Shaping a nanobody against barrier-to-autointegration factor-like protein

The nanobody covers a largely hydrophobic helical surface of barrier-to-autointegration factor-like protein, bordered by loops that carry charged side chains. All structures and binding outcomes here come from prediction, not measurement.

Target sequence: MEFRGSVTNEFSKGKEYYEAETMTNTSQKHKNFVGEPMKEKSVKELAGIGIVLGGRLEEKGFLKAKDVLGQFLLLKQDRDSFKNWLHQVCFARNKQSEDCYRCLREWCDSFI

Starting nanobody: EVQLVESGGGLVQAGGSLRLSCVASGITISSDILAWYRQPPGNERDWVATITSGGTAYADSVKGRFTVSRDNAKNTLYLQMNSLEPEDTATYYCWDAVYVIWGQGTLVTVSS

Modelled complex:
């Protein structure tokens, strides 16, 4: 895949390529998630949360996206607190936790 | 047909107390994510408190004065408001995250 302009304002080739690919995949999950009430959707429907991270969340009792939303709200929608929690609970890396944060933040902006 | 109905609002003097109730129907609140929001006259809706199976959280402006709780047997969410201030004057809304349902609201007026 060819490198293009930055997905962020930084133009590191490796970082730009990795982030662009990740954002493209997460962008579709993000769009699907933020467009409607989450109801009983699986944690795996959250942007940034795939089969591996979702499985780890499920093992800790976070079966549904609403369970992760609950923690997000308990942390007062604070970005760094939420990302740290997600890393602690399921070992999400920075990009995965950022994608999940933005997904929930935008969902809340749309429905609260 | 999920429905949330708030009650318990009214006029109270500064320093007083009031308990709001939110009776839920069509859902079971024990496993749900519920919150109180308030909308001061002429302003945007502000978050007040959240309750999940994992705990509770409060806005800084109400911490130590307000307590959110629930009675699962009555399917009812409560907001106990103590040491009320005129700035607490608002319409208070109950919210369910799972179905993105708001109640009609109950007006609290705190006079000086």
């Amino acid at each position: 895949m060819e490198f293009r302009g930055s997905v962020t304002n930084e133009f590191s080739k490796g970082k730009e390529y990795y982030e662009a690919e990740t954002m493209t995949n997460t962008s579709q999950k993000h769009k699907n998630f933020v467009g409607e009430p989450m109801k009983e959707k699986s944690v795996k429907e959250l942007a940034g949360i795939g089969i591996v991270l979702g499985g780890r969340l499920e093992e800790k009792g976070f079966l549904k996206a609403k369970d992760v939303l609950g923690q997000f709200l308990l942390l007062k929608q604070d970005r760094d607190s939420f990302k740290n929690w997600l890393h602690q609970v399921c070992f999400a890396r920075n990009k995965q936790s950022e994608d999940c944060y933005r997904c929930l933040r935008e969902w809340c902006d749309s429905f609260i | 047909e999920v429905q949330l109905v708030e009650s318990g609002g009214g006029l109270v003097q500064a320093g007083g107390s009031l308990r709001l109730s939110c009776v839920a129907s069509g859902i079971t609140i024990s496993s749900d994510i519920l919150a109180w929001y308030r909308q001061p006259p002429g302003n945007e809706r502000d978050w007040v408190a959240t309750i999940t199976s994992g705990g509770t959280a409060y806005a800084d402006s109400v911490k130590g004065r307000f307590t959110v709780s629930r009675d699962n047997a009555k399917n009812t969410l409560y907001l106990q408001m103590n040491s009320l201030e005129p700035e607490d004057t608002a319409t208070y809304y109950c919210w369910d995250a799972v179905y993105v349902i708001w109640g009609q609201g109950t007006l609290v007026t705190v006079s000086s």

Numbering runs sequentially along each chain, with no antibody scheme. Every substitution is in the binder and is made on the working design, meaning the best so far.

The first design is p.Tyr58Phe in CDR2, where tyrosine's backbone hydrogen-bonds to target Lys76. It yields a predicted binder equivalent to the start, which stays the working design. Phenylalanine keeps the backbone bond, so the hydroxyl seems dispensable.

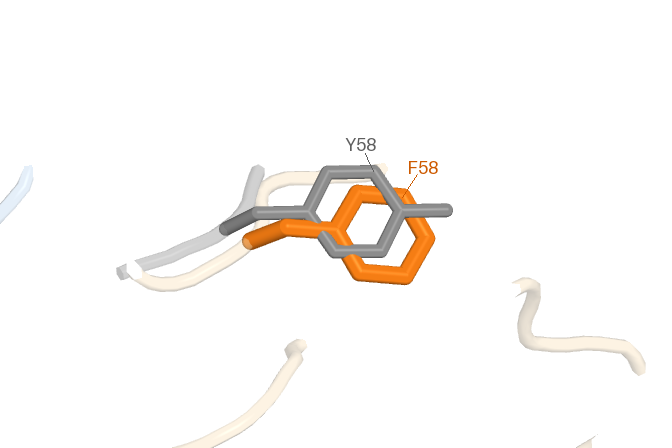
The p.Tyr58Phe site, old side chain gray and new orange, with no target residue (blue in close-ups) near enough to draw. Each close-up shows one of several predicted models, with close polar atoms joined by dashes; only those that persist from model to model count as bonds in the text.

In CDR1, p.Ile33Phe replaces a residue resting against target Lys66, Leu69 and Gly70. With it applied, binding is presumably much reduced. No reliable pose emerges; the ring may be too bulky to lie against this helix.

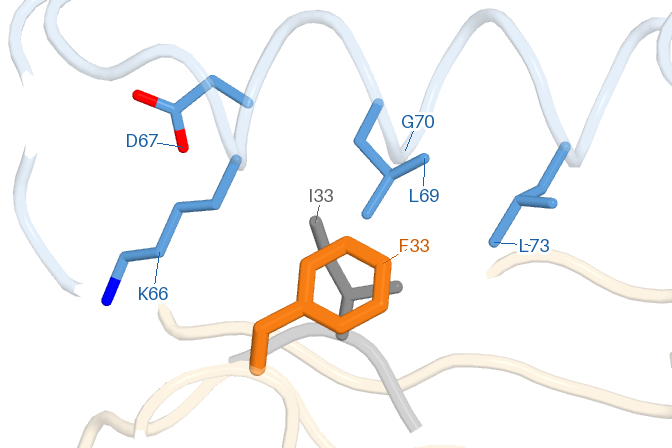
p.Ile33Phe beside target Lys66, Leu69, Gly70 and Leu73.

In CDR3, p.Tyr99Lys removes a ring that lies against target Lys39. Predicted affinity goes down. The variant cannot be placed with confidence, though repulsion between the two lysines is a plausible cause.

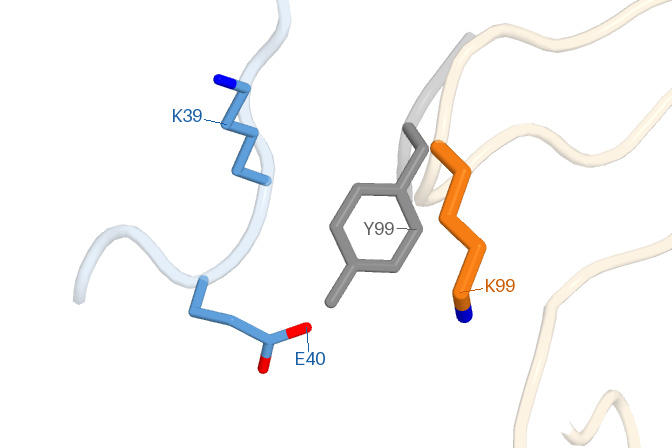
p.Tyr99Lys beside target Lys39 and Glu40.

The next design pairs p.Ile33Glu with p.Tyr99Lys, changing the residues that meet the target's Lys66 helix and Lys39, respectively. With both in place, computed binding falls sharply, and the pose is uncertain. The loss exceeds that from Lys99 alone, suggesting a cost for putting a carboxylate by target Leu69.

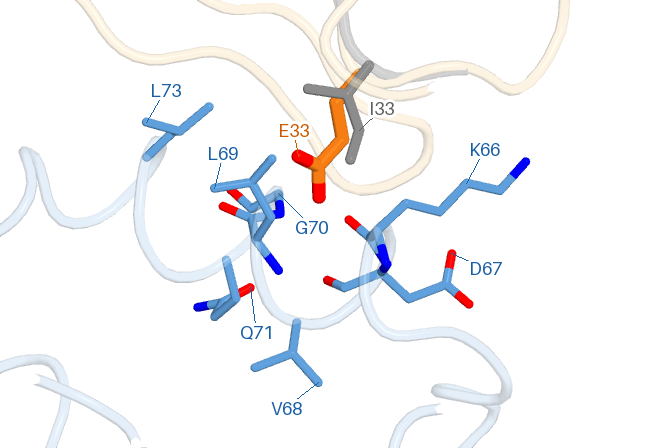
p.Ile33Glu laid onto the earlier pose, near target Lys66, Asp67, Leu69 and Gly70.

Binder Val100 in CDR3 nestles against target Pro37, Trp107 and Phe111. Against the working design, p.Val100Phe is predicted to leave a poorer binder. There is no dependable pose, but a rigid ring may overfill this hydrophobic patch.

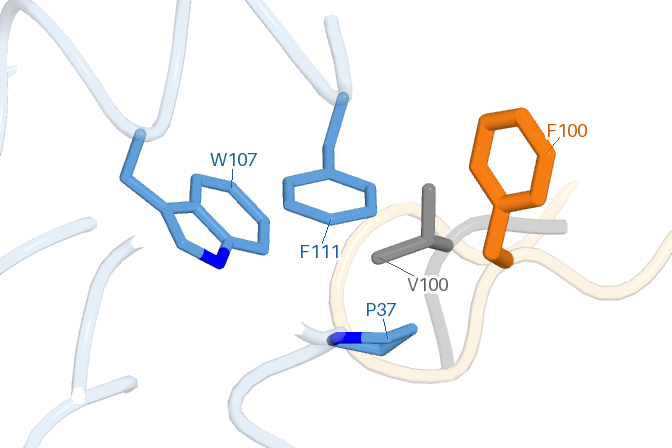
p.Val100Phe among target Pro37, Trp107 and Phe111.

Nearby, p.Val98Leu replaces a valine that touches target Lys39 and Lys66 and shares a backbone hydrogen bond with Lys39. The modelled binder is about equivalent, so the start is retained. Leucine keeps both side-chain contacts but loses the bond, while binder Trp95 gains one to the backbone of target Phe111, perhaps compensating.

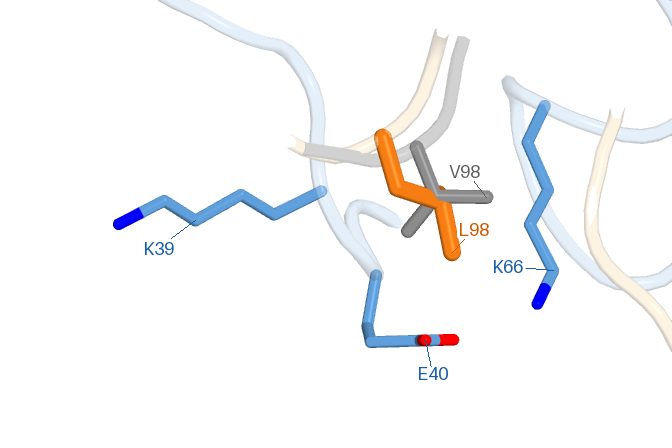
p.Val98Leu beside target Lys39, Glu40 and Lys66.

Another design combines p.Thr50Ser, at a CDR2 contact with target Leu73, and p.Val98Glu, by target Lys39 and Lys66. With these applied, binding is presumably greatly reduced, and no trustworthy pose results. The neighbouring lysines might seem to invite glutamate, but its effect cannot be separated from the loss of threonine's methyl.

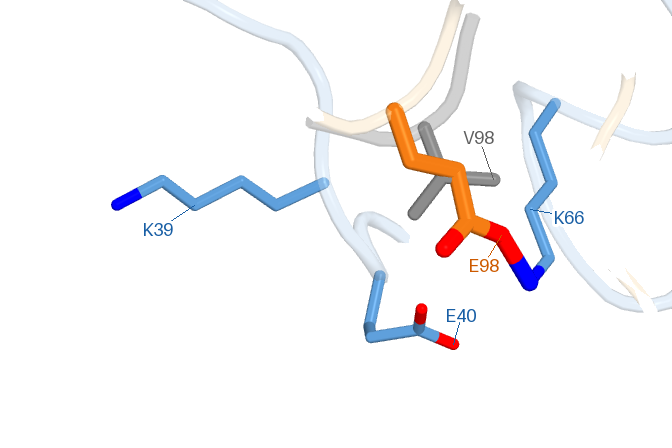
p.Val98Glu beside target Lys39, Glu40 and Lys66.

Then p.Val98Ala trims the same valine next to target Lys39 and Lys66. Predicted affinity goes up greatly, and this becomes the working design. Alanine still touches both lysines, and its backbone now bonds to those of both target Met38 and Lys39. The pose shifts: binder Tyr99 reaches target Glu40, while binder Trp47, Thr50 and Ala57 lose their contacts with target Lys76, Leu73 and Leu74, respectively. The smaller side chain probably lets the backbones pair more closely.

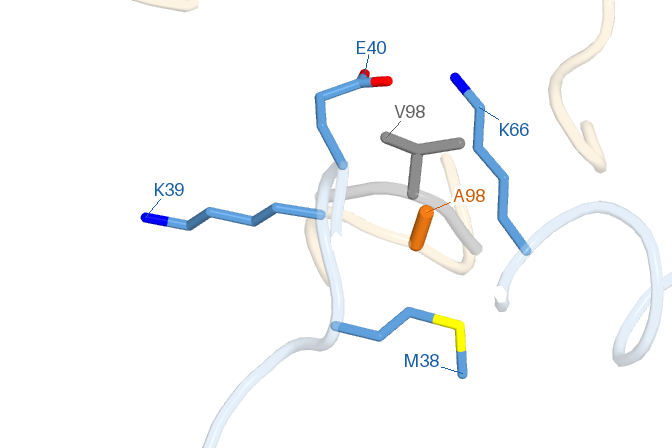
p.Val98Ala beside target Met38, Lys39, Glu40 and Lys66.

In CDR2, p.Gly54Val adds a side chain where glycine only grazes target Leu74. With it in place, modelled binding falls. Valine merely brushes target Gln71 and Leu74, so it may restrict the loop for little return.

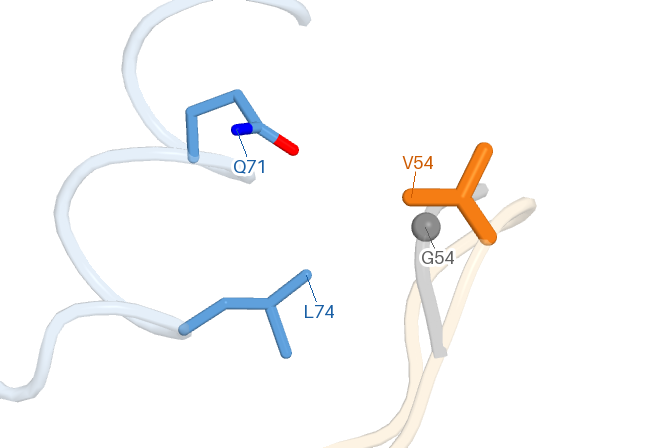
p.Gly54Val near target Gln71 and Leu74.

The following design joins p.Gly54Val to p.Ala57Leu; the glycine skims target Leu74, and the alanine has no consistent contact. The pair is predicted to make a better binder, and both are carried forward. Both new side chains settle against Leu74. Since Val54 alone is unfavorable, Leu57 probably supplies the gain by reaching hydrophobic surface that alanine misses.

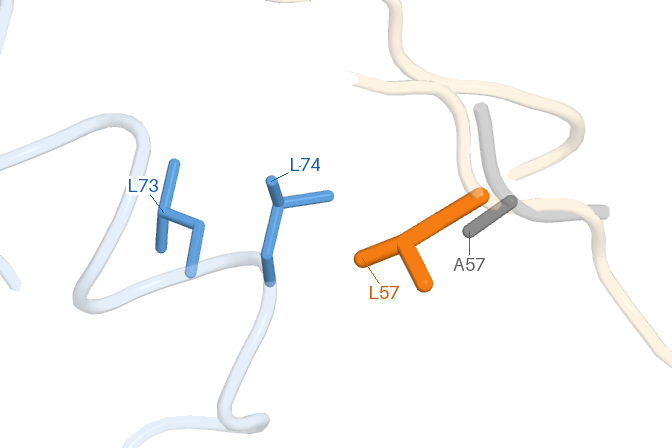
p.Ala57Leu beside target Leu73 and Leu74.

Next come p.Leu57Gln, at that Leu74 contact, and p.Ala98Gly, removing the methyl next to target Lys39 and Lys66. Together they yield a much looser predicted binder. Glutamine still meets Leu74 and hydrogen-bonds to its backbone. Glycine keeps the backbone bonds but loses the packing against both lysines. That loss, added flexibility or the polarity at 57 could each contribute.

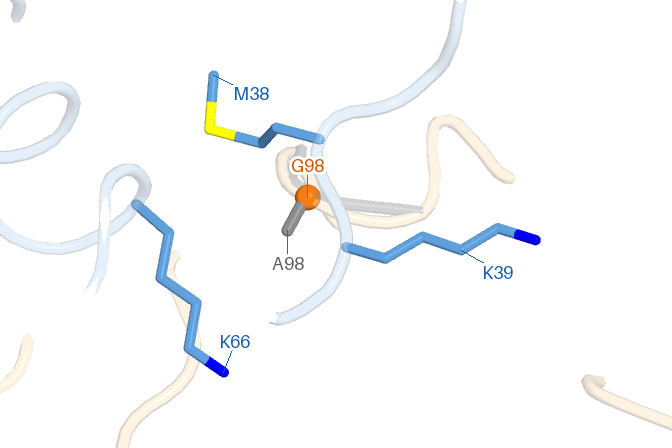
p.Ala98Gly beside target Met38, Lys39 and Lys66.

Now p.Val54Gly removes a side chain lying on target Leu74, while p.Val100Ile enlarges the one against target Pro37, Trp107 and Phe111. With both applied, binding is presumably enhanced, giving a new working design. Gly54 only skims Leu74, and Ile100 keeps valine's partners. Isoleucine may fill the patch better, or glycine may relax CDR2; neither is tested alone here.

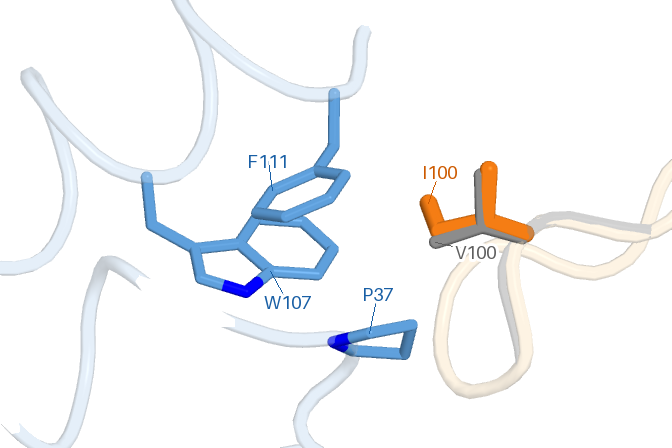
p.Val100Ile among target Pro37, Trp107 and Phe111, with the old binder laid onto the new pose.

Back in CDR1, p.Ile33Leu moves the branch point of the residue touching target Lys66, Leu69 and Gly70. Predicted affinity goes down. Leucine keeps Leu69 but trades Lys66 and Gly70 for target Leu73, suggesting that shape matters here beyond hydrophobicity.

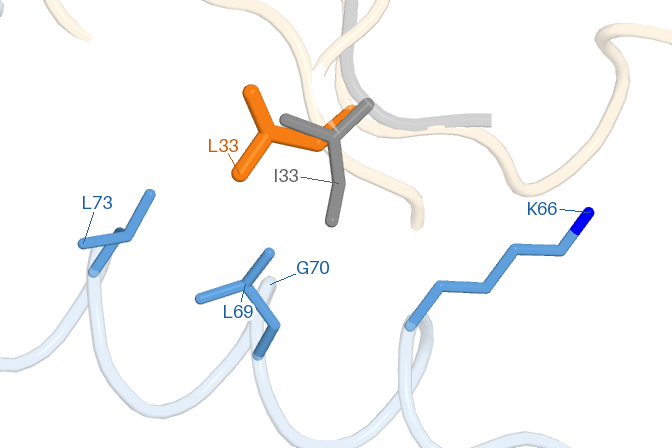
p.Ile33Leu beside target Lys66, Leu69, Gly70 and Leu73.

At the same helix contact, p.Ile33Pro swaps isoleucine for a cyclic residue. With it in place, computed binding rises, and the substitution is kept. Proline sits on target Leu69 and Gly70, giving up Lys66, and binder Ala98 loses its packing against target Lys39. These losses do not explain the gain; proline may fit snugly over the glycine or stiffen CDR1.

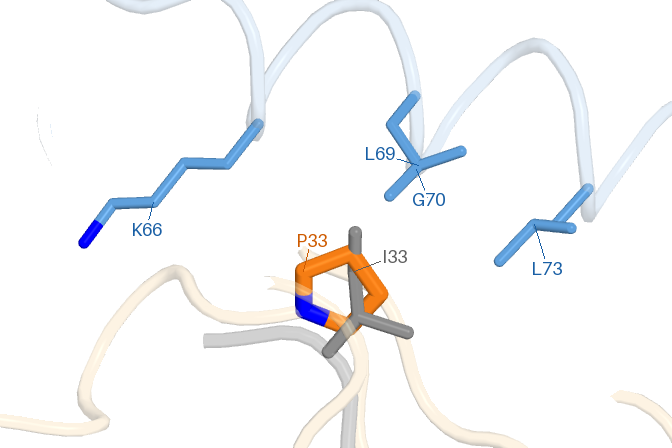
p.Ile33Pro beside target Lys66, Leu69, Gly70 and Leu73.

In CDR2, p.Gly55Arg replaces a glycine in faint contact with target Leu74. Against the working design, it is predicted to leave a far poorer binder. Arginine does lie against Leu74, so contacts alone offer no explanation. The turn may need glycine, or positive charge may be unwelcome near target Lys76.

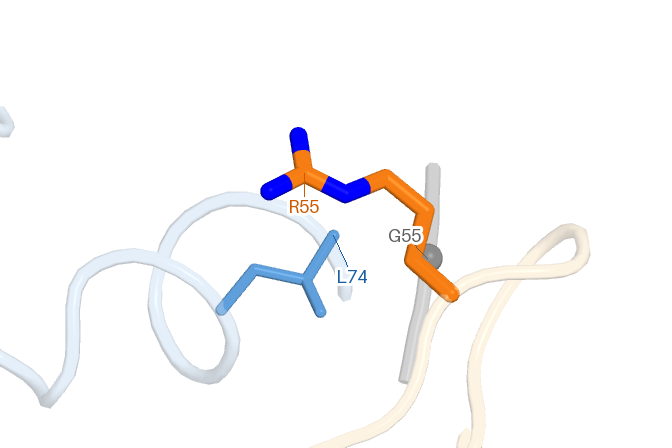
p.Gly55Arg beside target Leu74.

A further design combines p.Ser31His, where CDR1 grazes target Lys66 and Asp67, with p.Leu57Glu, where leucine now rests on target Leu74 and Lys76. This yields a far looser predicted binder. His31 remains marginal, and Glu57 hardly reaches either of leucine's partners. Lost hydrophobic contact at 57 is a likely cause, though histidine may contribute.

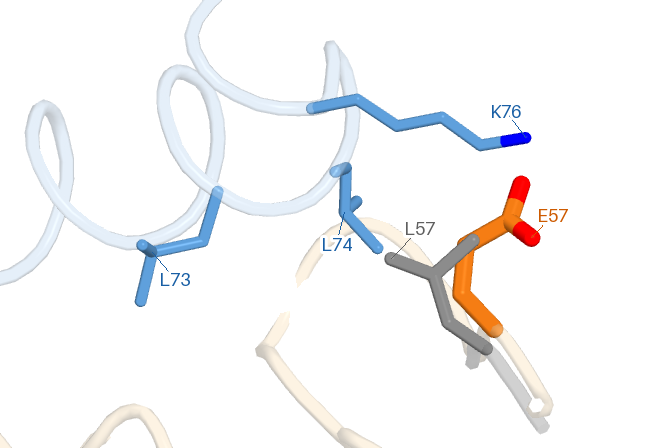
p.Leu57Glu beside target Leu73, Leu74 and Lys76.

The best design overall carries p.Ile33Pro, p.Ala57Leu, p.Val98Ala and p.Val100Ile. It has a confidently modelled interface and is predicted to bind far better than the start.

Final nanobody: EVQLVESGGGLVQAGGSLRLSCVASGITISSDPLAWYRQPPGNERDWVATITSGGTLYADSVKGRFTVSRDNAKNTLYLQMNSLEPEDTATYYCWDAAYIIWGQGTLVTVSS

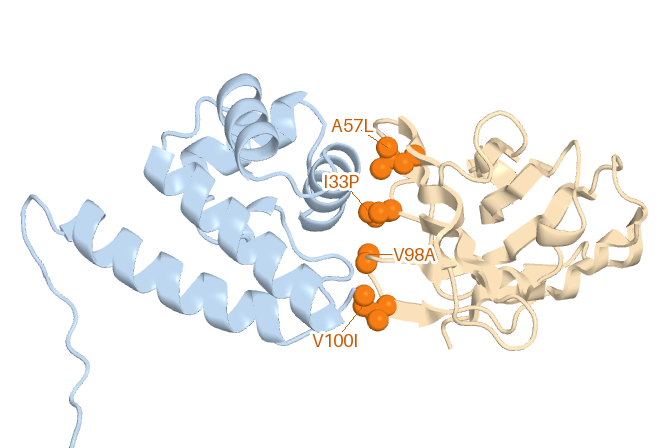
The final complex, target pale blue and binder pale orange, with side chains that differ from the start as orange spheres.

The predictions favor a binder whose CDR3 pairs with the backbone of target Met38 and Lys39, with alanine the best residue tried at 98. They favor tyrosine at 99, lying against target Lys39 and hydrogen-bonding to Glu40, and a branched aliphatic residue at 100 for target Pro37, Trp107 and Phe111. Along the target helix, they prefer compact proline at 33 over Leu69 and Gly70, and hydrophobic leucine at 57 against Leu74. Unchanged binder residues complete the modelled interface: Asp32 forms a salt bridge with target Lys66, despite lying near target Glu40, while Thr52 meets target Gly70 and Trp95 meets target Ile112.

They disfavor phenylalanine at binder positions 33 and 100, leucine at 33, lysine at 99 and arginine at 55, and give no reason to replace glycine at 54. Glutamate at 33, 57 or 98, glutamine at 57 and glycine at 98 also look risky, although each appears only alongside another substitution.